# Fitting a nanobody to avian profilin

This largely helical site on avian profilin mixes acidic side chains, basic ones, amides and exposed tyrosines. A binder has to cover the nonpolar surfaces while giving the polar groups partners to replace the water they lose.

Target sequence: MIQLQTLLNESLIRTKHVENAAAIAINEREVCASTSGFYVPPENAINLIYAFYKNLLQVRKEGLYFKQKHYKCVRADEHSIYLKNADGGLIVVKTKAFILIAMYRVGMYPSVCVEAVEKLGKTNTCTCVPACQWFTDWLCS

Starting nanobody: DVQLVESGGGLVQPGGSLRLSCAASESSFSDYVMAWYRQGPGEQRELVAVIDPKGETDYADSVKGRFTISRDNAKNMVYLLMSNLRPEDTAVYYCNRLTYGPWGQGTQVTVSS

Predicted structure:
């Protein structure tokens, strides 16, 4: 089982166009991996879960706040939310088990960041549903 | 520009109840997903309840069965009915739009014998 922390670093940070990355476990409602020095406040993690399930229309209209900074919405649907502001951007991708977060700053290429996080979201590690109810491991099908 | 004013906090004994109120001055209030958050002493702010424009709700596990969020769109109000209060519910409670960043002053709830 590849650790999700290692995937964030190798798939995202190594592109040099992702400054920070994290993963939120949807069912556990908690951050389960993040790159060095990147803190995602628990309230922000839960807000992103609800952004997909309850708040997409408002995110499209008004963007959202993440870590006390406002981001304008570039696009949002049930699978991904792309956001930006003057300092950089925030790319959020929902899989069955995780919400993947990737941030880039001014000077990085947004298209590279987007491509990397979308590709990671399609891997078996990130698309699997949890195993049966007495396992805590996740299982690809 | 959204102004949200929380009220209804106070001192209550364990097992007691309180109803918190959140007044919004904005006429588009009924379109927003609204939430209650809390921050205890030395703790990080956590979401405790959410309610969408259709009235569908969800709760943090720590408060399920004890707290009820509701809204009155005609009055631009959100409420949090807290029952069977415990000392660990002691916190400043904040009302906000989901994913909105600016915070009000909040309302203090203290559960103590």
């Amino acid at each position: 089982m590849i650790q999700l922390q290692t995937l964030l670093n190798e798939s995202l940070i190594r592109t040099k166009h992702v400054e920070n990355a994290a993963a939120i476990a949807i069912n556990e409602r908690e951050v389960c991996a993040s790159t060095s020095g990147f803190y995602v406040p628990p309230e922000n993690a839960i807000n992103l879960i609800y952004a997909f399930y309850k708040n997409l229309l408002q995110v499209r209209k008004e963007g959202l706040y993440f870590k006390q900074k406002h981001y304008k919405c570039v696009r949002a649907d049930e699978h991904s939310i792309y956001l930006k502001n003057a300092d950089g951007g925030l790319i959020v991708v929902k899989t069955k088990a995780f919400i993947l977060i990737a941030m880039y700053r001014v000077g990085m290429y947004p298209s590279v960041c987007v491509e990397a996080v979308e590709k990671l979201g399609k891997t078996n590690t990130c698309t699997c549903v949890p195993a049966c109810q007495w396992f805590t491991d996740w299982l690809c099908s | 520009d959204v102004q949200l004013v929380e009220s209804g906090g106070g001192l209550v004994q364990p097992g007691g109840s309180l109803r918190l109120s959140c007044a919004a001055s904005e006429s588009s209030f009924s379109d927003y997903v609204m939430a209650w958050y809390r921050q205890g002493p030395g703790e990080q702010r956590e979401l405790v309840a959410v309610i969408d424009p259709k009235g569908e709700t969800d709760y943090a596990d720590s408060v399920k069965g004890r707290f009820t969020i509701s809204r009155d769109n005609a009055k631009n109000m959100v409420y949090l009915l807290m029952s069977n209060l415990r000392p660990e519910d002691t916190a400043v409670y904040y009302c906000n739009r989901l994913t909105y960043g600016p915070w009000g002053q909040g309302t203090q709830v203290t559960v103590s014998s």

Numbering is sequential along each chain and follows no antibody scheme. All structures and binding effects here are computed, not measured.

## Step 1: V to H at position 33, D to Q at position 52

Problem: Binder V33 in CDR1 rests against target K54 and N55, and D52 in CDR2 forms a salt bridge with that lysine. Which is predicted to bind more tightly, the variant or the start?

Solution: The start, by far. The variant has no reliable pose. Losing the acid while crowding the lysine may explain this.

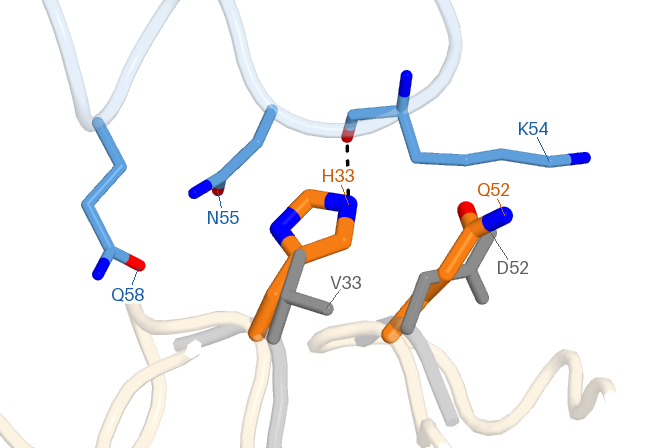
V to H at 33 and D to Q at 52 near target K54, N55 and Q58, with old side chains gray, new ones orange and target residues blue. These views use one predicted model apiece and draw its polar contacts as dashes; only those that persist from model to model count as bonds in the text.

## Step 2: D to N at position 52, Y to N at position 100

Problem: Binder D52 pairs with target K54, and Y100 in CDR3 lies against target Y65. Do amides improve predicted binding?

Solution: No, they bring a large regression and an uncertain pose. Lost charge, lost aromatic packing or both could be responsible.

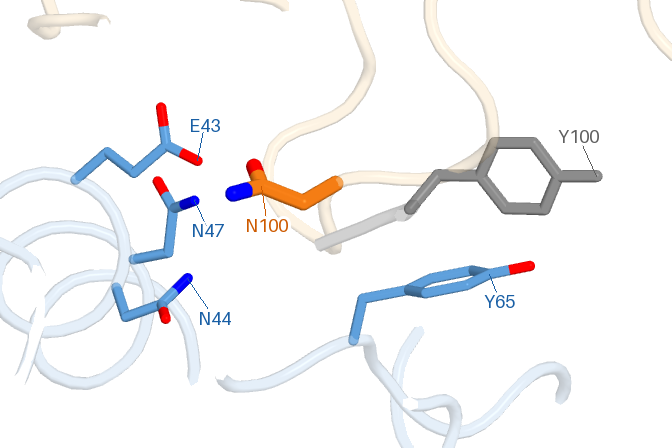
Y to N at 100, with target E43, N44, N47 and Y65.

## Step 3: D to E at position 31, G to T at position 101

Problem: The backbone of binder D31 hydrogen-bonds to target Q58, while G101 grazes target Y65. Is the variant predicted to be affinity-enhancing, affinity-reducing or neutral?

Solution: Strongly affinity-reducing. E31 keeps the bond and adds a salt bridge to target K61, and T101 meets target Y65 and Q68. These contacts do not explain the loss.

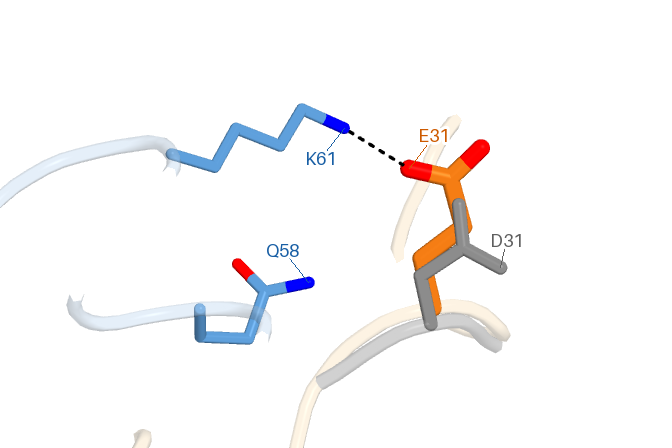
D to E at 31, with target Q58 and K61.

## Step 4: Y to T at position 32, R to K at position 97

Problem: Binder Y32 touches target Q58 and hydrogen-bonds to target E62, the salt-bridge partner of CDR3's R97. Does predicted binding go down?

Solution: No, it holds about steady, and the start remains the best design so far. T32 still touches target Q58, and K97 keeps the bridge. New backbone hydrogen bonds from binder V33 and L98 to target Q58 may offset the tyrosine's lost bond.

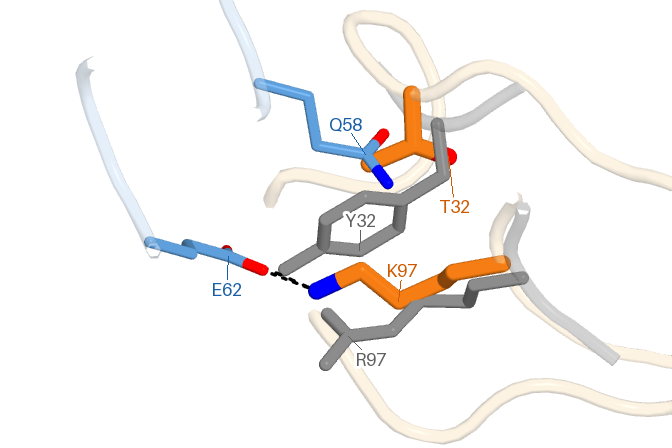
Y to T at 32 and R to K at 97, with target Q58 and E62.

## Step 5: Y to T at position 32, R to D at position 97

Problem: Binder Y32 and R97 both engage target E62. Does the model favor this variant or the start?

Solution: The start, by a wide margin, and the variant cannot be placed confidently. Only position 97 differs from step 4, suggesting that an acid there repels target E62.

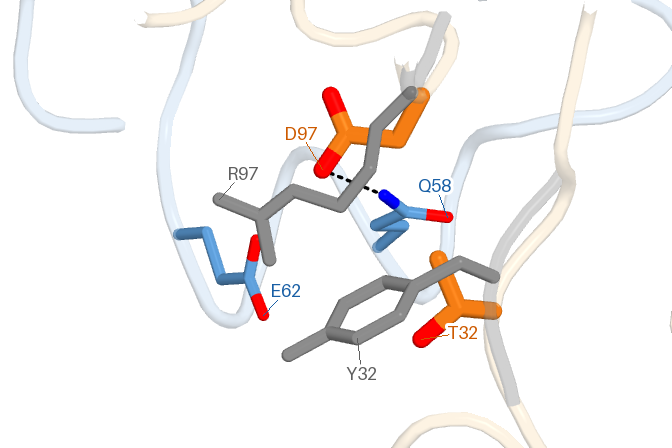
Y to T at 32 and R to D at 97, with target Q58 and E62.

## Step 6: Y to P at position 32, T to G at position 99

Problem: Binder Y32 contacts target Q58 and E62. T99 in CDR3 touches target N47 and L64, hydrogen-bonds to N55 and pairs backbones with Y65. Is the variant a predicted improvement?

Solution: Yes, and both substitutions carry forward. P32 only brushes target Q58, G99 keeps the backbone pairing, and the backbone of binder L98 now bonds to target N55. Glycine may let the loop settle, or proline may stiffen CDR1.

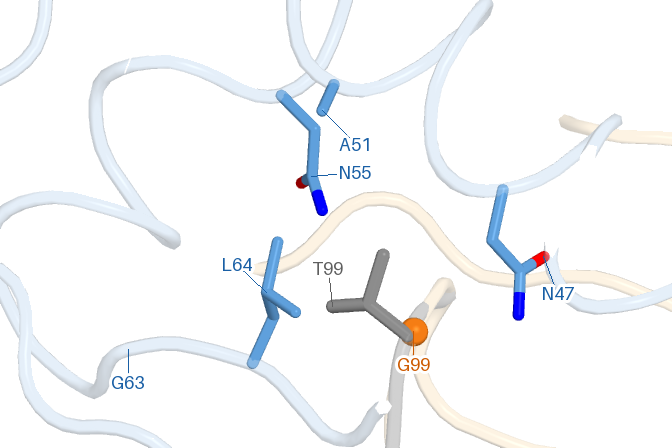
T to G at 99, with target N47, A51, N55, G63 and L64.

## Step 7: V to N at position 33, Y to L at position 100

Problem: Binder V33 touches target K54 and N55, its backbone bonding to Q58. Y100 leans on target Y65. Is predicted affinity enhanced, reduced or unchanged?

Solution: Enhanced, so both substitutions stay. In a shifted pose, N33 hydrogen-bonds to target N55 and the K54 backbone, L100 nestles against target Q58 and V59, and binder W103 reaches target E43. Together these apparently outweigh the losses, including binder R45's salt bridge to E43.

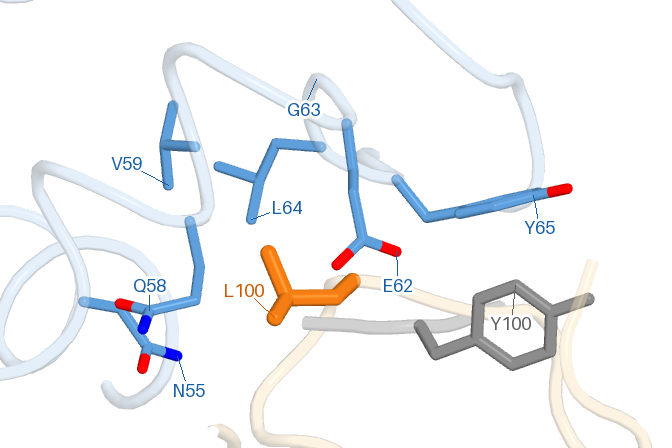
Y to L at 100, with target residues including Q58, V59 and Y65.

## Step 8: D to L at position 31, D to Y at position 52

Problem: Binder D31 and D52 now only skim target Q58 and K54, respectively. Does replacing them lower predicted binding?

Solution: Yes, sharply. L31 finds no lasting contact, Y52 lies against target K54, and binder D58 loses its salt bridge to target R29. Packing may be a poor substitute for negative charge near these basic residues.

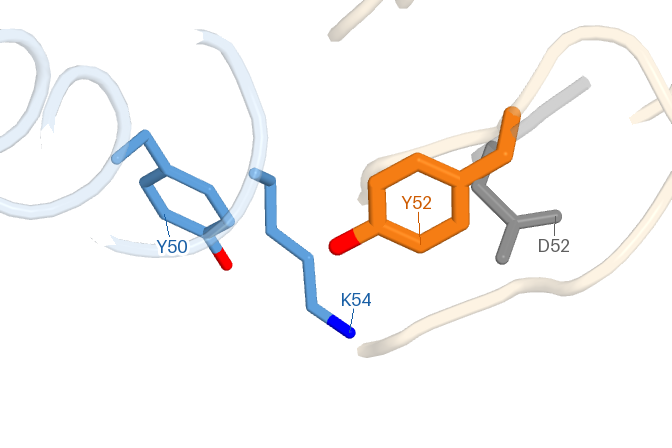
D to Y at 52, with target Y50 and K54.

## Step 9: V to F at position 50, D to Y at position 58

Problem: In CDR2, V50 touches target Y50 and D58 pairs with target R29. Which is expected to bind better, the variant or the best design so far?

Solution: The latter, by far. No dependable pose emerges, perhaps because the rings crowd target Y50 and the salt bridge is forfeited.

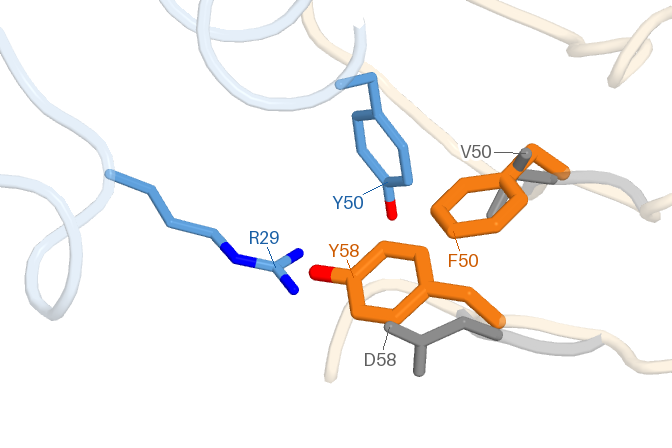
V to F at 50 and D to Y at 58, laid onto the earlier design's pose, with target R29 and Y50.

## Step 10: G to S at position 99, L to R at position 100

Problem: Binder G99 pairs backbones with target Y65, and L100 covers target Q58 and V59. Does modelled binding improve?

Solution: No, it worsens greatly, leaving the pose unresolved. Serine may restrict the loop, or arginine may suit the valine's nonpolar surface poorly.

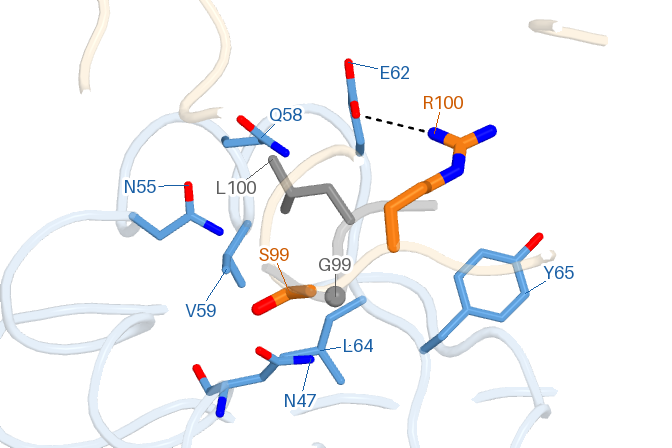
G to S at 99 and L to R at 100, with target residues including Q58, V59 and Y65.

## Step 11: M to V at position 34, P to D at position 53

Problem: Neither M34 in CDR1 nor P53 in CDR2 steadily contacts the target. Is the predicted effect enhancing, reducing or neutral?

Solution: Affinity-enhancing, and both substitutions are kept. Neither new residue makes steady contact, but binder D58 regains a hydrogen bond to target Y50, while binder L47 leaves that ring. The benefit is probably indirect, perhaps through loop shape.

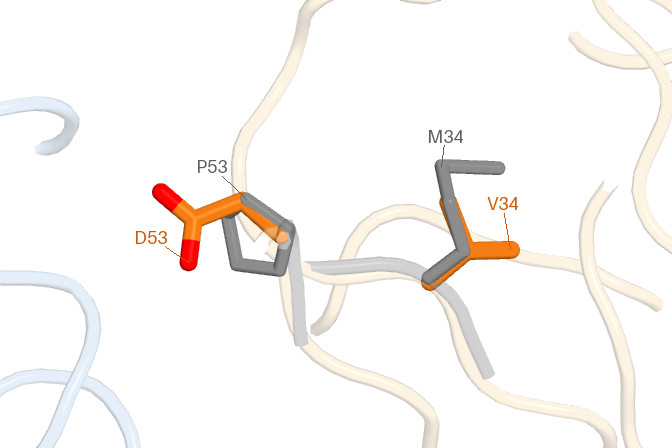
M to V at 34 and P to D at 53, with no target residue close enough to draw.

## Step 12: R to Y at position 97, G to A at position 101

Problem: Binder R97 pairs with target E62, its backbone bonding to N55. G101 grazes target Y65. Does computed binding drop?

Solution: Yes, steeply. The pose shifts, with Y97 merely brushing target N55 and A101 still grazing Y65. The lost salt bridge is a likely cause, consistent with steps 4 and 5, though alanine may contribute.

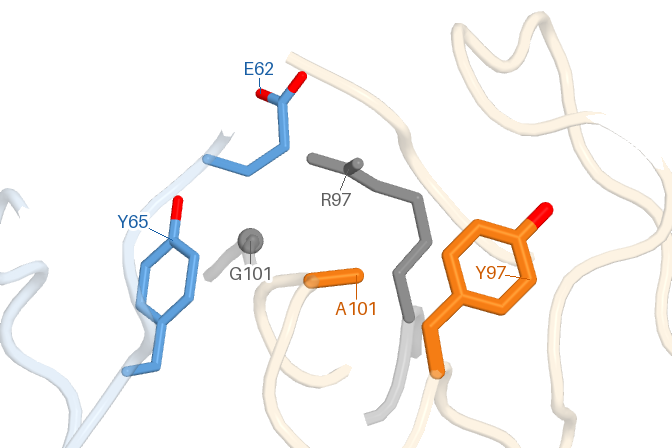
R to Y at 97 and G to A at 101, with target E62 and Y65.

## Step 13: N to Q at position 96, L to F at position 100

Problem: Binder N96 has no stable contact, while L100 sits against target Q58 and V59. Is this variant or the best design so far predicted to bind more tightly?

Solution: The best design so far, by a large margin. Q96 remains unengaged, F100 moves to target E62 and Y65, and binder L98 replaces R97 in bonding to target N55. The ring may not fit leucine's place, although an indirect effect of Q96 is possible.

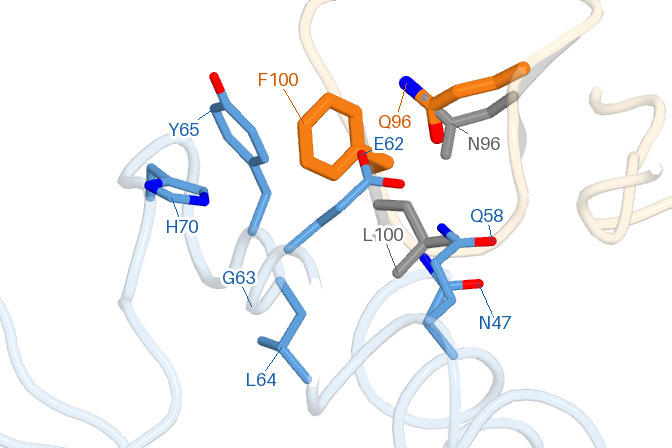
N to Q at 96 and L to F at 100, with target residues including Q58, E62 and Y65.

## Step 14: D to V at position 58, G to T at position 99

Problem: Binder D58 hydrogen-bonds to target Y50, and G99 to the backbone of target Y65. Is an improvement predicted?

Solution: No, a large regression. V58 hardly reaches target Y50. T99 keeps the backbone bond and touches target Q58, E62 and L64, while binder L100 relocates to target E43 and N44. The lost hydrogen bond or displaced leucine could be responsible.

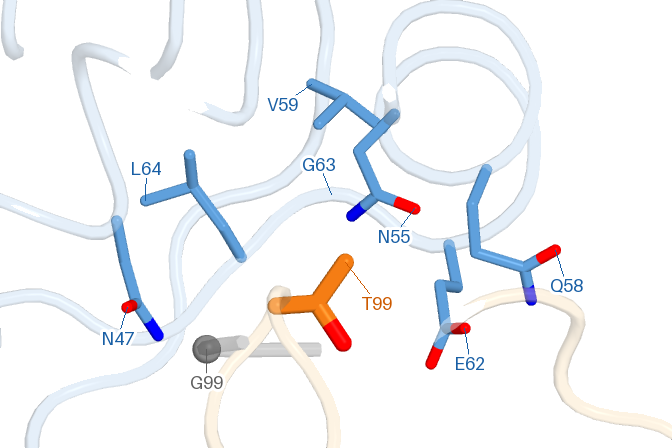
G to T at 99, with target residues including Q58, E62 and L64.

## Step 15: G to Y at position 99, G to I at position 101

Problem: Binder G99 bonds to the backbone of target Y65, a residue G101 lightly touches. Do these substitutions enhance, reduce or preserve predicted affinity?

Solution: They greatly reduce it, and no trustworthy pose results. Bulky side chains may prevent a loop conformation that glycine allows.

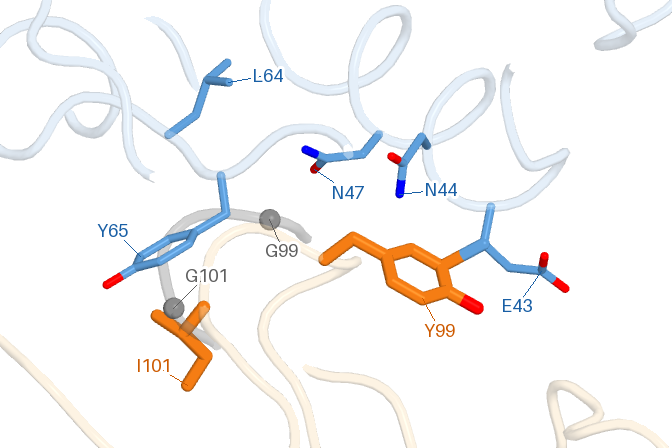
G to Y at 99 and G to I at 101, with target residues including N47, L64 and Y65.

## What this target wants

The best design overall combines steps 6, 7 and 11. It has a confidently modelled interface and is predicted to bind far better than the start.

Final sequence: DVQLVESGGGLVQPGGSLRLSCAASESSFSDPNVAWYRQGPGEQRELVAVIDDKGETDYADSVKGRFTISRDNAKNMVYLLMSNLRPEDTAVYYCNRLGLGPWGQGTQVTVSS

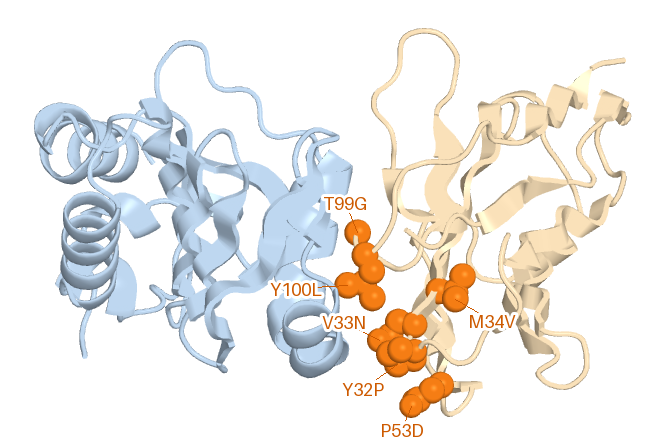
The final complex, with the target pale blue, the binder pale orange and side chains differing from the start as orange spheres.

In CDR3, the predictions favor a positive charge at 97 facing target E62, glycine at 99 pairing with the backbone of target Y65, and leucine at 100 against target Q58 and V59. Elsewhere they favor an amide at 33 for target N55, a compact hydrophobe at 50, and aspartates at 52 and 58 for target K54 and Y50. P32, V34 and D53 accompany the gains, possibly by shaping loops. Binder L98 and framework Y37, Q44, R45 and L47 also carry the interface but are never varied.

The predictions disfavor variants that remove the charges at 52, 58 or 97, or enlarge positions 50, 99 or 101, even when new contacts appear. Because the substitutions come in pairs, most single-position preferences remain inferences.